# A nanobody against the surface loops of GTP pyrophosphokinase

A loop glutamine of the target, a bacterial GTP pyrophosphokinase from the Terrabacteria group, sits where the starting nanobody's CDR1 and CDR3 meet. Nearby loops carry acidic side chains, and helices border the site. All structures and binding outcomes here are computational predictions, and none comes from an assay.

Target: MINTKLTRKAMVIAYNAHMGQFDKASVPYIYHPIHIAEEMDDEVSCIVALLHDVVEDTSVTFTDLEKEFPKEVIEALKLLTHGDGVNYMEYIENIKSNEIATKVKIGDLKHNMDTSRLDIITDEDLIRKEKYKRSLEILES

Starting nanobody: QVQLVESGGALVQPGGSLRLSCAASGFILRFNVIRWYRQAPGKEREWVAGMKPGDDKTSYEDSVKGRFTISRDDARNTVYLQMNSLKPEDTAVYYCNVRLFDGYWGQGTQVTVSS

A model of the two together, with the target as the first chain:
Amino acid sequence: MINTKLTRKAMVIAYNAHMGQFDKASVPYIYHPIHIAEEMDDEVSCIVALLHDVVEDTSVTFTDLEKEFPKEVIEALKLLTHGDGVNYMEYIENIKSNEIATKVKIGDLKHNMDTSRLDIITDEDLIRKEKYKRSLEILES
Amino acid sequence: QVQLVESGGALVQPGGSLRLSCAASGFILRFNVIRWYRQAPGKEREWVAGMKPGDDKTSYEDSVKGRFTISRDDARNTVYLQMNSLKPEDTAVYYCNVRLFDGYWGQGTQVTVSS
């Protein structure tokens, strides 16, 4: 992972925000943003990967993050945060407008599609994987 | 193993009230974003209400604001949906869901509002 003052700050914030959260396979949820961040090749994308679920899935707000990170980071995070009641494919289409958000979302989708992480693969898991495949096609087009 | 079990659905007259329950096992509810959804016959599942962890900030779909209240009992690891001033349009199967377990759905609980 790229190691700077800002990436370390993002790591600490993400770790604390996701504390007590687990994925479907009972792995601490912080592994997911770390995994994506390890694949990023620049500081901003690494920070965005680390924080991409923080507003959506924790009590941390954009107001909190705006105090600590540049506008470029916040703009990408806003696109990556799926608002309640927003159509998922519309959300994916809006991400295309930002190269950092697109790169991070591609990594996010690929990690979520990795069914080898699950002990039991359900029909719901396969349906969700197809949604993610469609989203990747949109983002990589 | 993660499990979410909805209960409390019933037949009720318009203007009536009902309280739905969602019991969680295999994880701690208060650390997670909890949501209620509903699905009417022939329609897609739609978001109804949500509650964030920590500060317990709540949000509601416009058509239920002021009528529905989401709440949580940490000791029982259970989330509730208090539904007041029920309308025929509220007739649906109601589901609870955790954002991090996207795609996991229980059987839901049927609410029917009929005169």

Nanobody numbering is sequential along the chain. Every mutation is in the nanobody, and each mutant is built on and compared with the running best, initially the starting design.

## The acidic patch and the glutamine loop

The first mutant combines Arg35Thr in CDR1 with Arg99Glu in CDR3. Arg35 forms a salt bridge with target Asp84, and Arg99 with target Asp53, Glu56 and Asp57. The predicted effect on binding is strongly unfavorable. No reliable pose emerges, plausibly because both positive charges are gone and a carboxylate now faces an acidic surface.

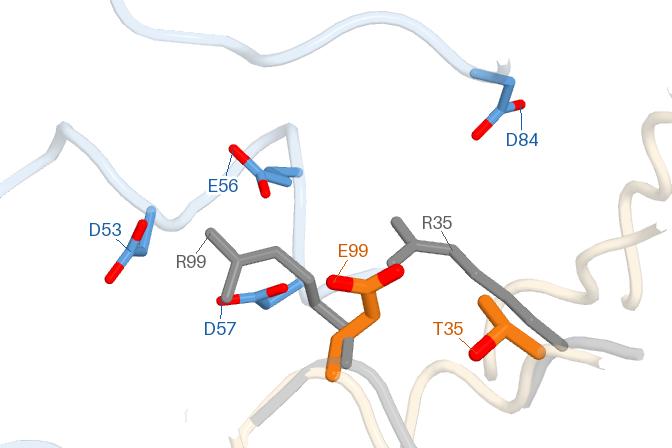
Arg99Glu and Arg35Thr near target Asp53, Glu56, Asp57 and Asp84, with old side chains gray, new ones orange and target residues blue. Here and below, any dashes link polar atoms that lie close in one sampled model; some don't hold up in repeat predictions, and the text doesn't count them.

Phe31Tyr and Leu100Ile come next. Phe31 rests on target Gly20 and hydrogen-bonds through its backbone to Gln21, while Leu100 lies against target Gln21, Tyr29 and Asp57. Predicted affinity stands above that of the running best, and both mutations are carried forward. The new residues keep the same partners, so any improvement in fit is subtle and cannot be assigned to either.

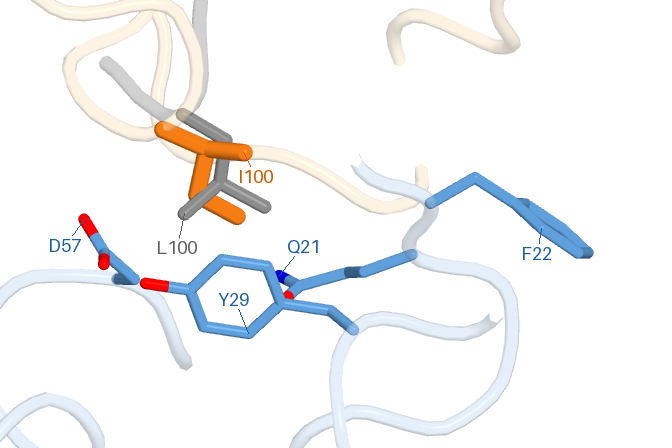
Leu100Ile among target Gln21, Phe22, Tyr29 and Asp57.

## CDR2 and the flank of CDR3

Lys52Arg is paired with Gly103Lys. Lys52, in CDR2, hydrogen-bonds to the backbone of target Val55 and Thr58, whereas Gly103, in CDR3, only grazes target Glu124 and Arg128. Of the two designs, the better predicted binder is the running best. Arg52 keeps those bonds and adds the backbone of target Val60, and Lys103 meets target Asn112 and Arg128. Placing a positive charge beside Arg128 may outweigh the added contacts.

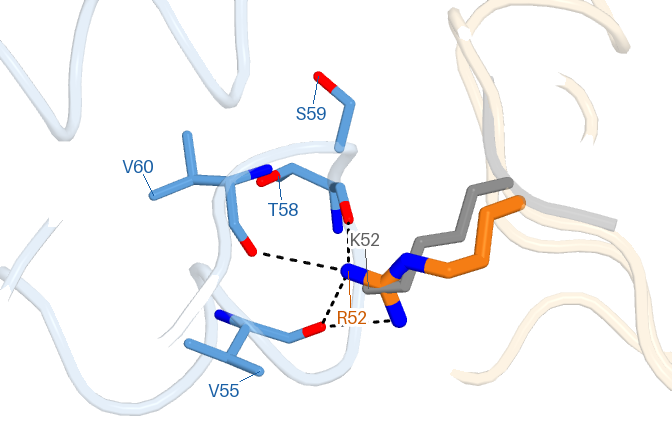
Lys52Arg beside target Val55, Thr58, Ser59 and Val60.

Lys52Leu and Gly103His replace the same hydrogen-bonding lysine and lightly touching glycine. For binding, the pair is computed to be highly unfavorable. The model finds no convincing pose. Leucine cannot donate side-chain hydrogen bonds and histidine needs more room than glycine, but their effects are not separable.

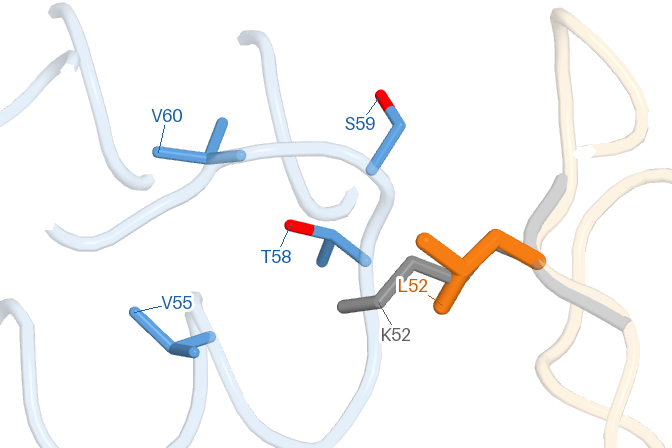
Lys52Leu near target Val55, Thr58, Ser59 and Val60, with the mutant laid onto the earlier design's pose.

Pro53Asn and Asp55Tyr both alter CDR2, where Pro53 sits against target Thr58 and Asp55 brushes target Ser59. Modelled affinity falls below that of the running best. Asn53 retains Thr58 and hydrogen-bonds to Ser59, but Tyr55 finds no lasting partner, and the binder's Arg99 loses a bond to the backbone of target His82. Proline's rigidity may be worth more than the new polar contacts.

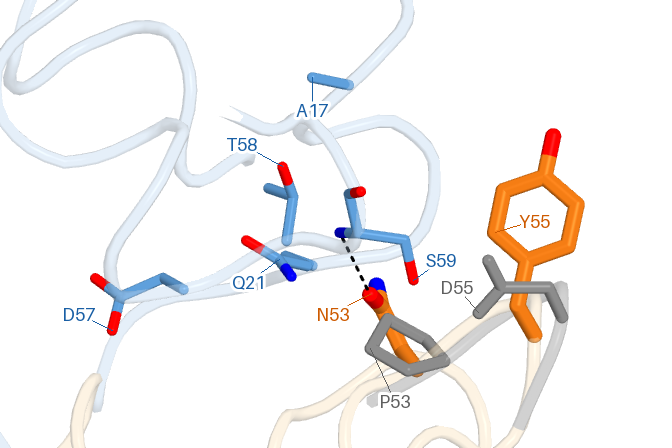
Pro53Asn and Asp55Tyr with target Gln21, Asp57, Thr58 and Ser59.

## Where CDR1 and CDR3 meet the target

Tyr31Leu removes the ring on target Gly20, and Arg99Leu removes an arginine that, in the running best, bridges target Glu56 and Asp84 and bonds to the His82 backbone. The running best is by far the better predicted binder. The mutant has no dependable pose, perhaps because leucine offers the acidic patch neither charge nor hydrogen bonds, though losing the ring may contribute.

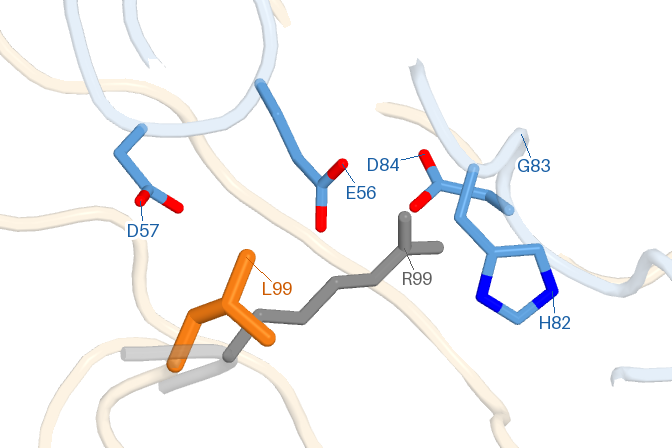
Arg99Leu near target Glu56, Asp57, His82 and Asp84.

Ile100Leu restores the original residue between target Gln21, Tyr29 and Asp57, while Gly103His adds a ring at the position skimming Glu124 and Arg128. The expected effect on binding is very unfavorable. Leu100 now lies against target Phe22, His103 makes no stable contact, and the binder's Arg99 and Phe101 change partners. Since leucine occupied the original spot in the starting design, histidine may be displacing CDR3.

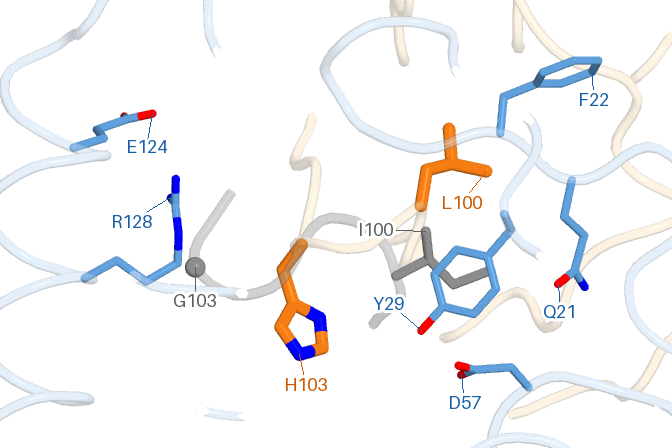
Ile100Leu and Gly103His with target Gln21, Phe22, Tyr29, Asp57, Glu124 and Arg128.

Asn32Asp and Gly103Asn change residues in only faint contact with target Gln21 and with target Glu124 and Arg128, respectively. Predicted affinity stands far below that of the running best. Both replacements remain marginal, yet the binder's Arg35, Lys52 and Arg99 all lose hydrogen bonds to the target backbone. Every substitution of Gly103 accompanies a loss, suggesting a need for glycine's compactness or flexibility, although none is tested alone.

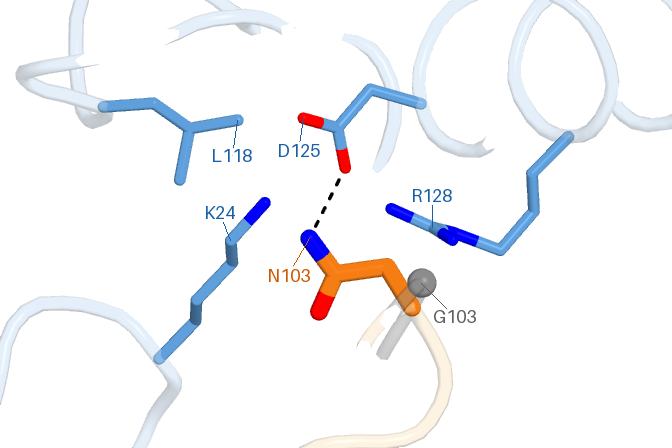
Gly103Asn near target Lys24, Asp125 and Arg128, with the old binder laid onto the new pose.

## CDR1 and its neighbors

Arg35Tyr, on its own, replaces the arginine that pairs with target Asp84 and bonds to the Glu56 backbone. Between this mutant and the running best, the prediction favors the running best. Tyr35 touches and hydrogen-bonds to Asp84 but misses Glu56. A neutral hydroxyl appears to be a poor substitute for a charged group that reaches both loops.

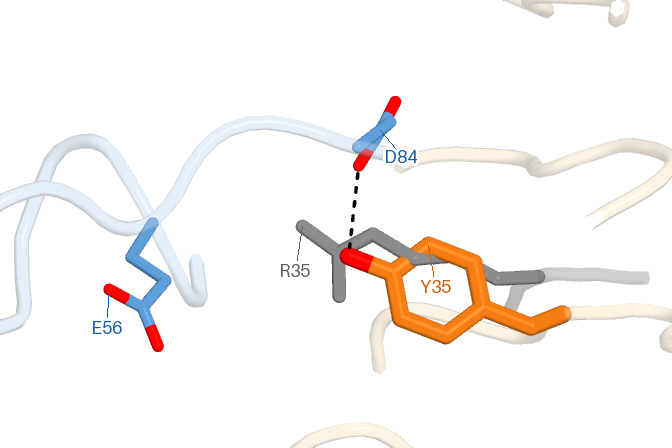
Arg35Tyr beside target Glu56 and Asp84.

Ile28Thr changes a residue with no persistent target contact, and Tyr31His changes the ring covering target Gly20. The pair is predicted to be favorable for binding, and both mutations join the running best. Thr28 stays clear of the target, while His31 keeps the Gly20 contact and the backbone bond to Gln21. The contacts leave the gain unexplained.

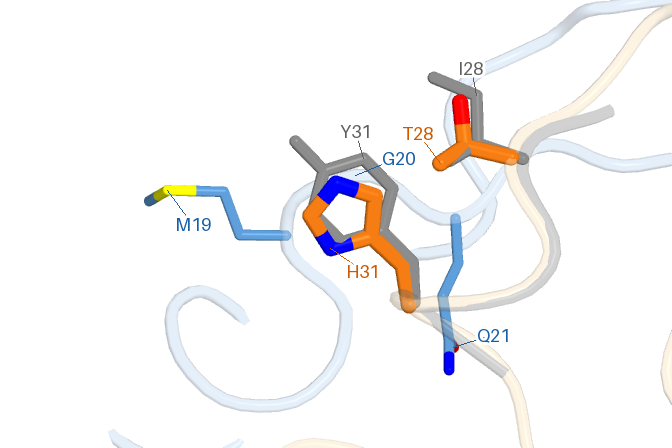
Tyr31His and Ile28Thr, with target Met19, Gly20 and Gln21.

Asn32Tyr alone enlarges a residue that hardly reaches target Gln21. Computed affinity rises above that of the running best, and Tyr32 is kept. It lies against Gln21 and hydrogen-bonds to the backbone of target Phe22, while the binder's Asp102 gains contacts with target Lys24 and Tyr132. The ring probably fills space that asparagine leaves empty and may help seat CDR3.

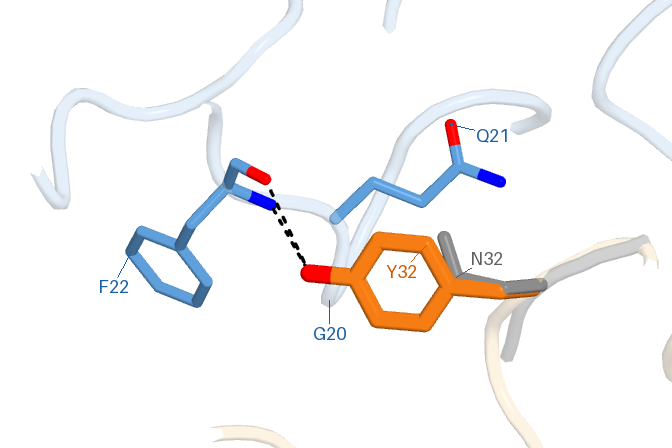
Asn32Tyr against target Gly20, Gln21 and Phe22.

## Across the loops to the helical edge

Lys52Thr shortens the side chain bonded to the backbone of target Val55 and Thr58, and Tyr104Thr removes a CDR3 ring that skims target Glu124. Neither design is clearly the better predicted binder, so the running best stays. Thr52 rests on target Ser59, Thr104 grazes target Lys24, and the binder's Asp102 loses its bond to Lys24. The lysine's hydrogen bonds thus seem dispensable, at least in this combination.

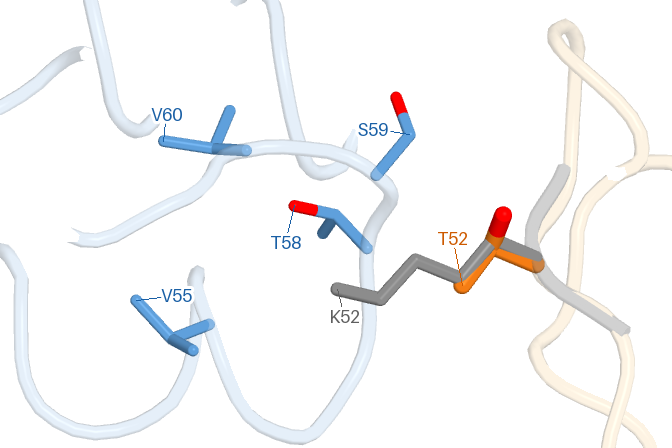
Lys52Thr beside target Val55, Thr58, Ser59 and Val60.

Arg35Tyr returns in the updated running best, where Arg35 still links target Asp84 and Glu56. This time the predicted effect on binding is sharply unfavorable. Tyr35 hydrogen-bonds to Asp84, but the binder's Ser59 also engages that aspartate, and its Arg99 leaves target His82 and Asp84 for Asp53 and Asp57. Arg35 may therefore help organize the surrounding polar network.

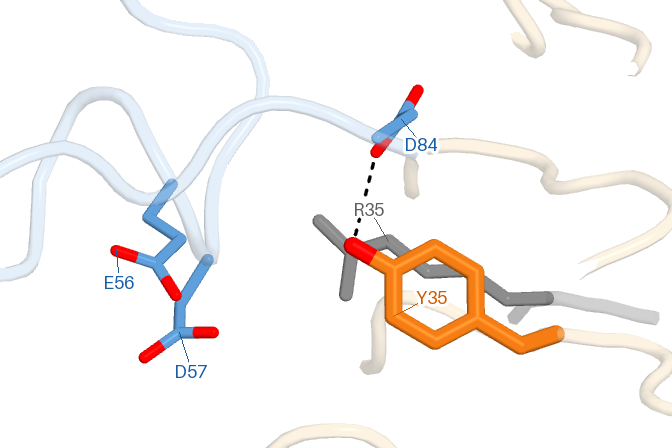
Arg35Tyr with target Glu56, Asp57 and Asp84.

Leu29Val trims a CDR1 residue with no regular target contact, and Phe101Leu replaces the CDR3 ring lying on target Asp23 and Lys24. Expected affinity stands below that of the running best. Val29 remains out of contact and Leu101 keeps both partners. However, the binder's Tyr104 moves against Lys24, and its Asp102 loses target Tyr132 and the salt bridge to Arg128. The ring may help position CDR3, though Leu29Val could share responsibility.

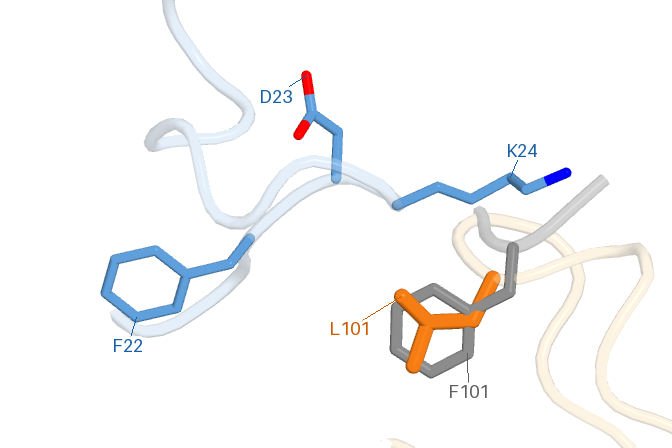
Phe101Leu against target Phe22, Asp23 and Lys24.

Asp55Asn neutralizes a residue just touching target Ser59, and Arg99Gly removes the side chain engaging target Glu56, His82 and Asp84. Of the two designs, the running best is predicted to bind better. Asn55 still brushes Ser59, and Gly99 scarcely reaches target Asp57. The binder's Asp102 trades its salt bridge with target Arg128 for Lys131 and loses its bond to Lys24. Leaving the acidic patch without Arg99 is the likeliest cost.

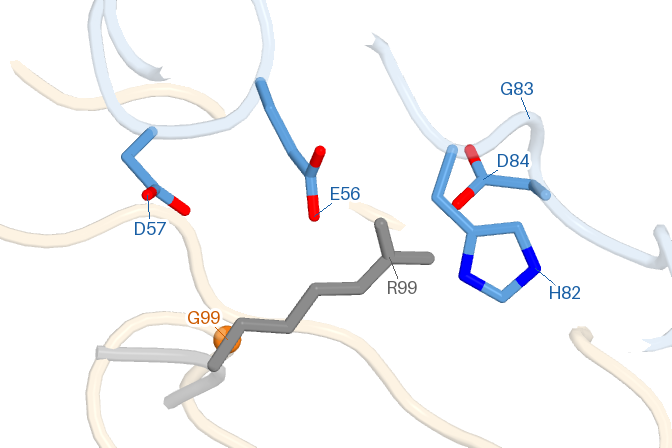
Arg99Gly near target Glu56, Asp57, His82 and Asp84.

## What the target wants from a binder

The best design overall carries Ile28Thr, Phe31His, Asn32Tyr and Leu100Ile. It has a confidently modelled interface and is predicted to bind far better than the starting nanobody.

Final nanobody: QVQLVESGGALVQPGGSLRLSCAASGFTLRHYVIRWYRQAPGKEREWVAGMKPGDDKTSYEDSVKGRFTISRDDARNTVYLQMNSLKPEDTAVYYCNVRIFDGYWGQGTQVTVSS

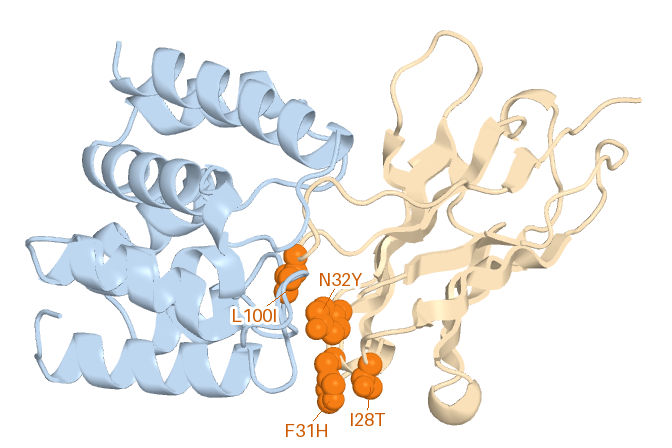
The final complex, with the target pale blue, the binder pale orange and side chains that differ from the start as orange spheres.

The predictions favor positive charge against target Glu56 and Asp84, supplied by the binder's Arg35 and Arg99. Along the target's Gly20 to Lys24 loop they favor rings: histidine at binder position 31, phenylalanine at 101 and tyrosine at 32, the only gain traced to a single mutation. Isoleucine at 100 suits the space between target Gln21, Tyr29 and Asp57, while Asp102, never mutated, engages target Arg128 and Tyr132. The binder's Val33 and framework Trp47, also untested, rest on target Asp57 and Asp84, respectively.

The predictions argue against uncharged or acidic replacements for the arginines. On weaker evidence from paired mutations, they also discourage replacing the binder's Pro53 or adding a side chain at Gly103, even where doing so creates new contacts.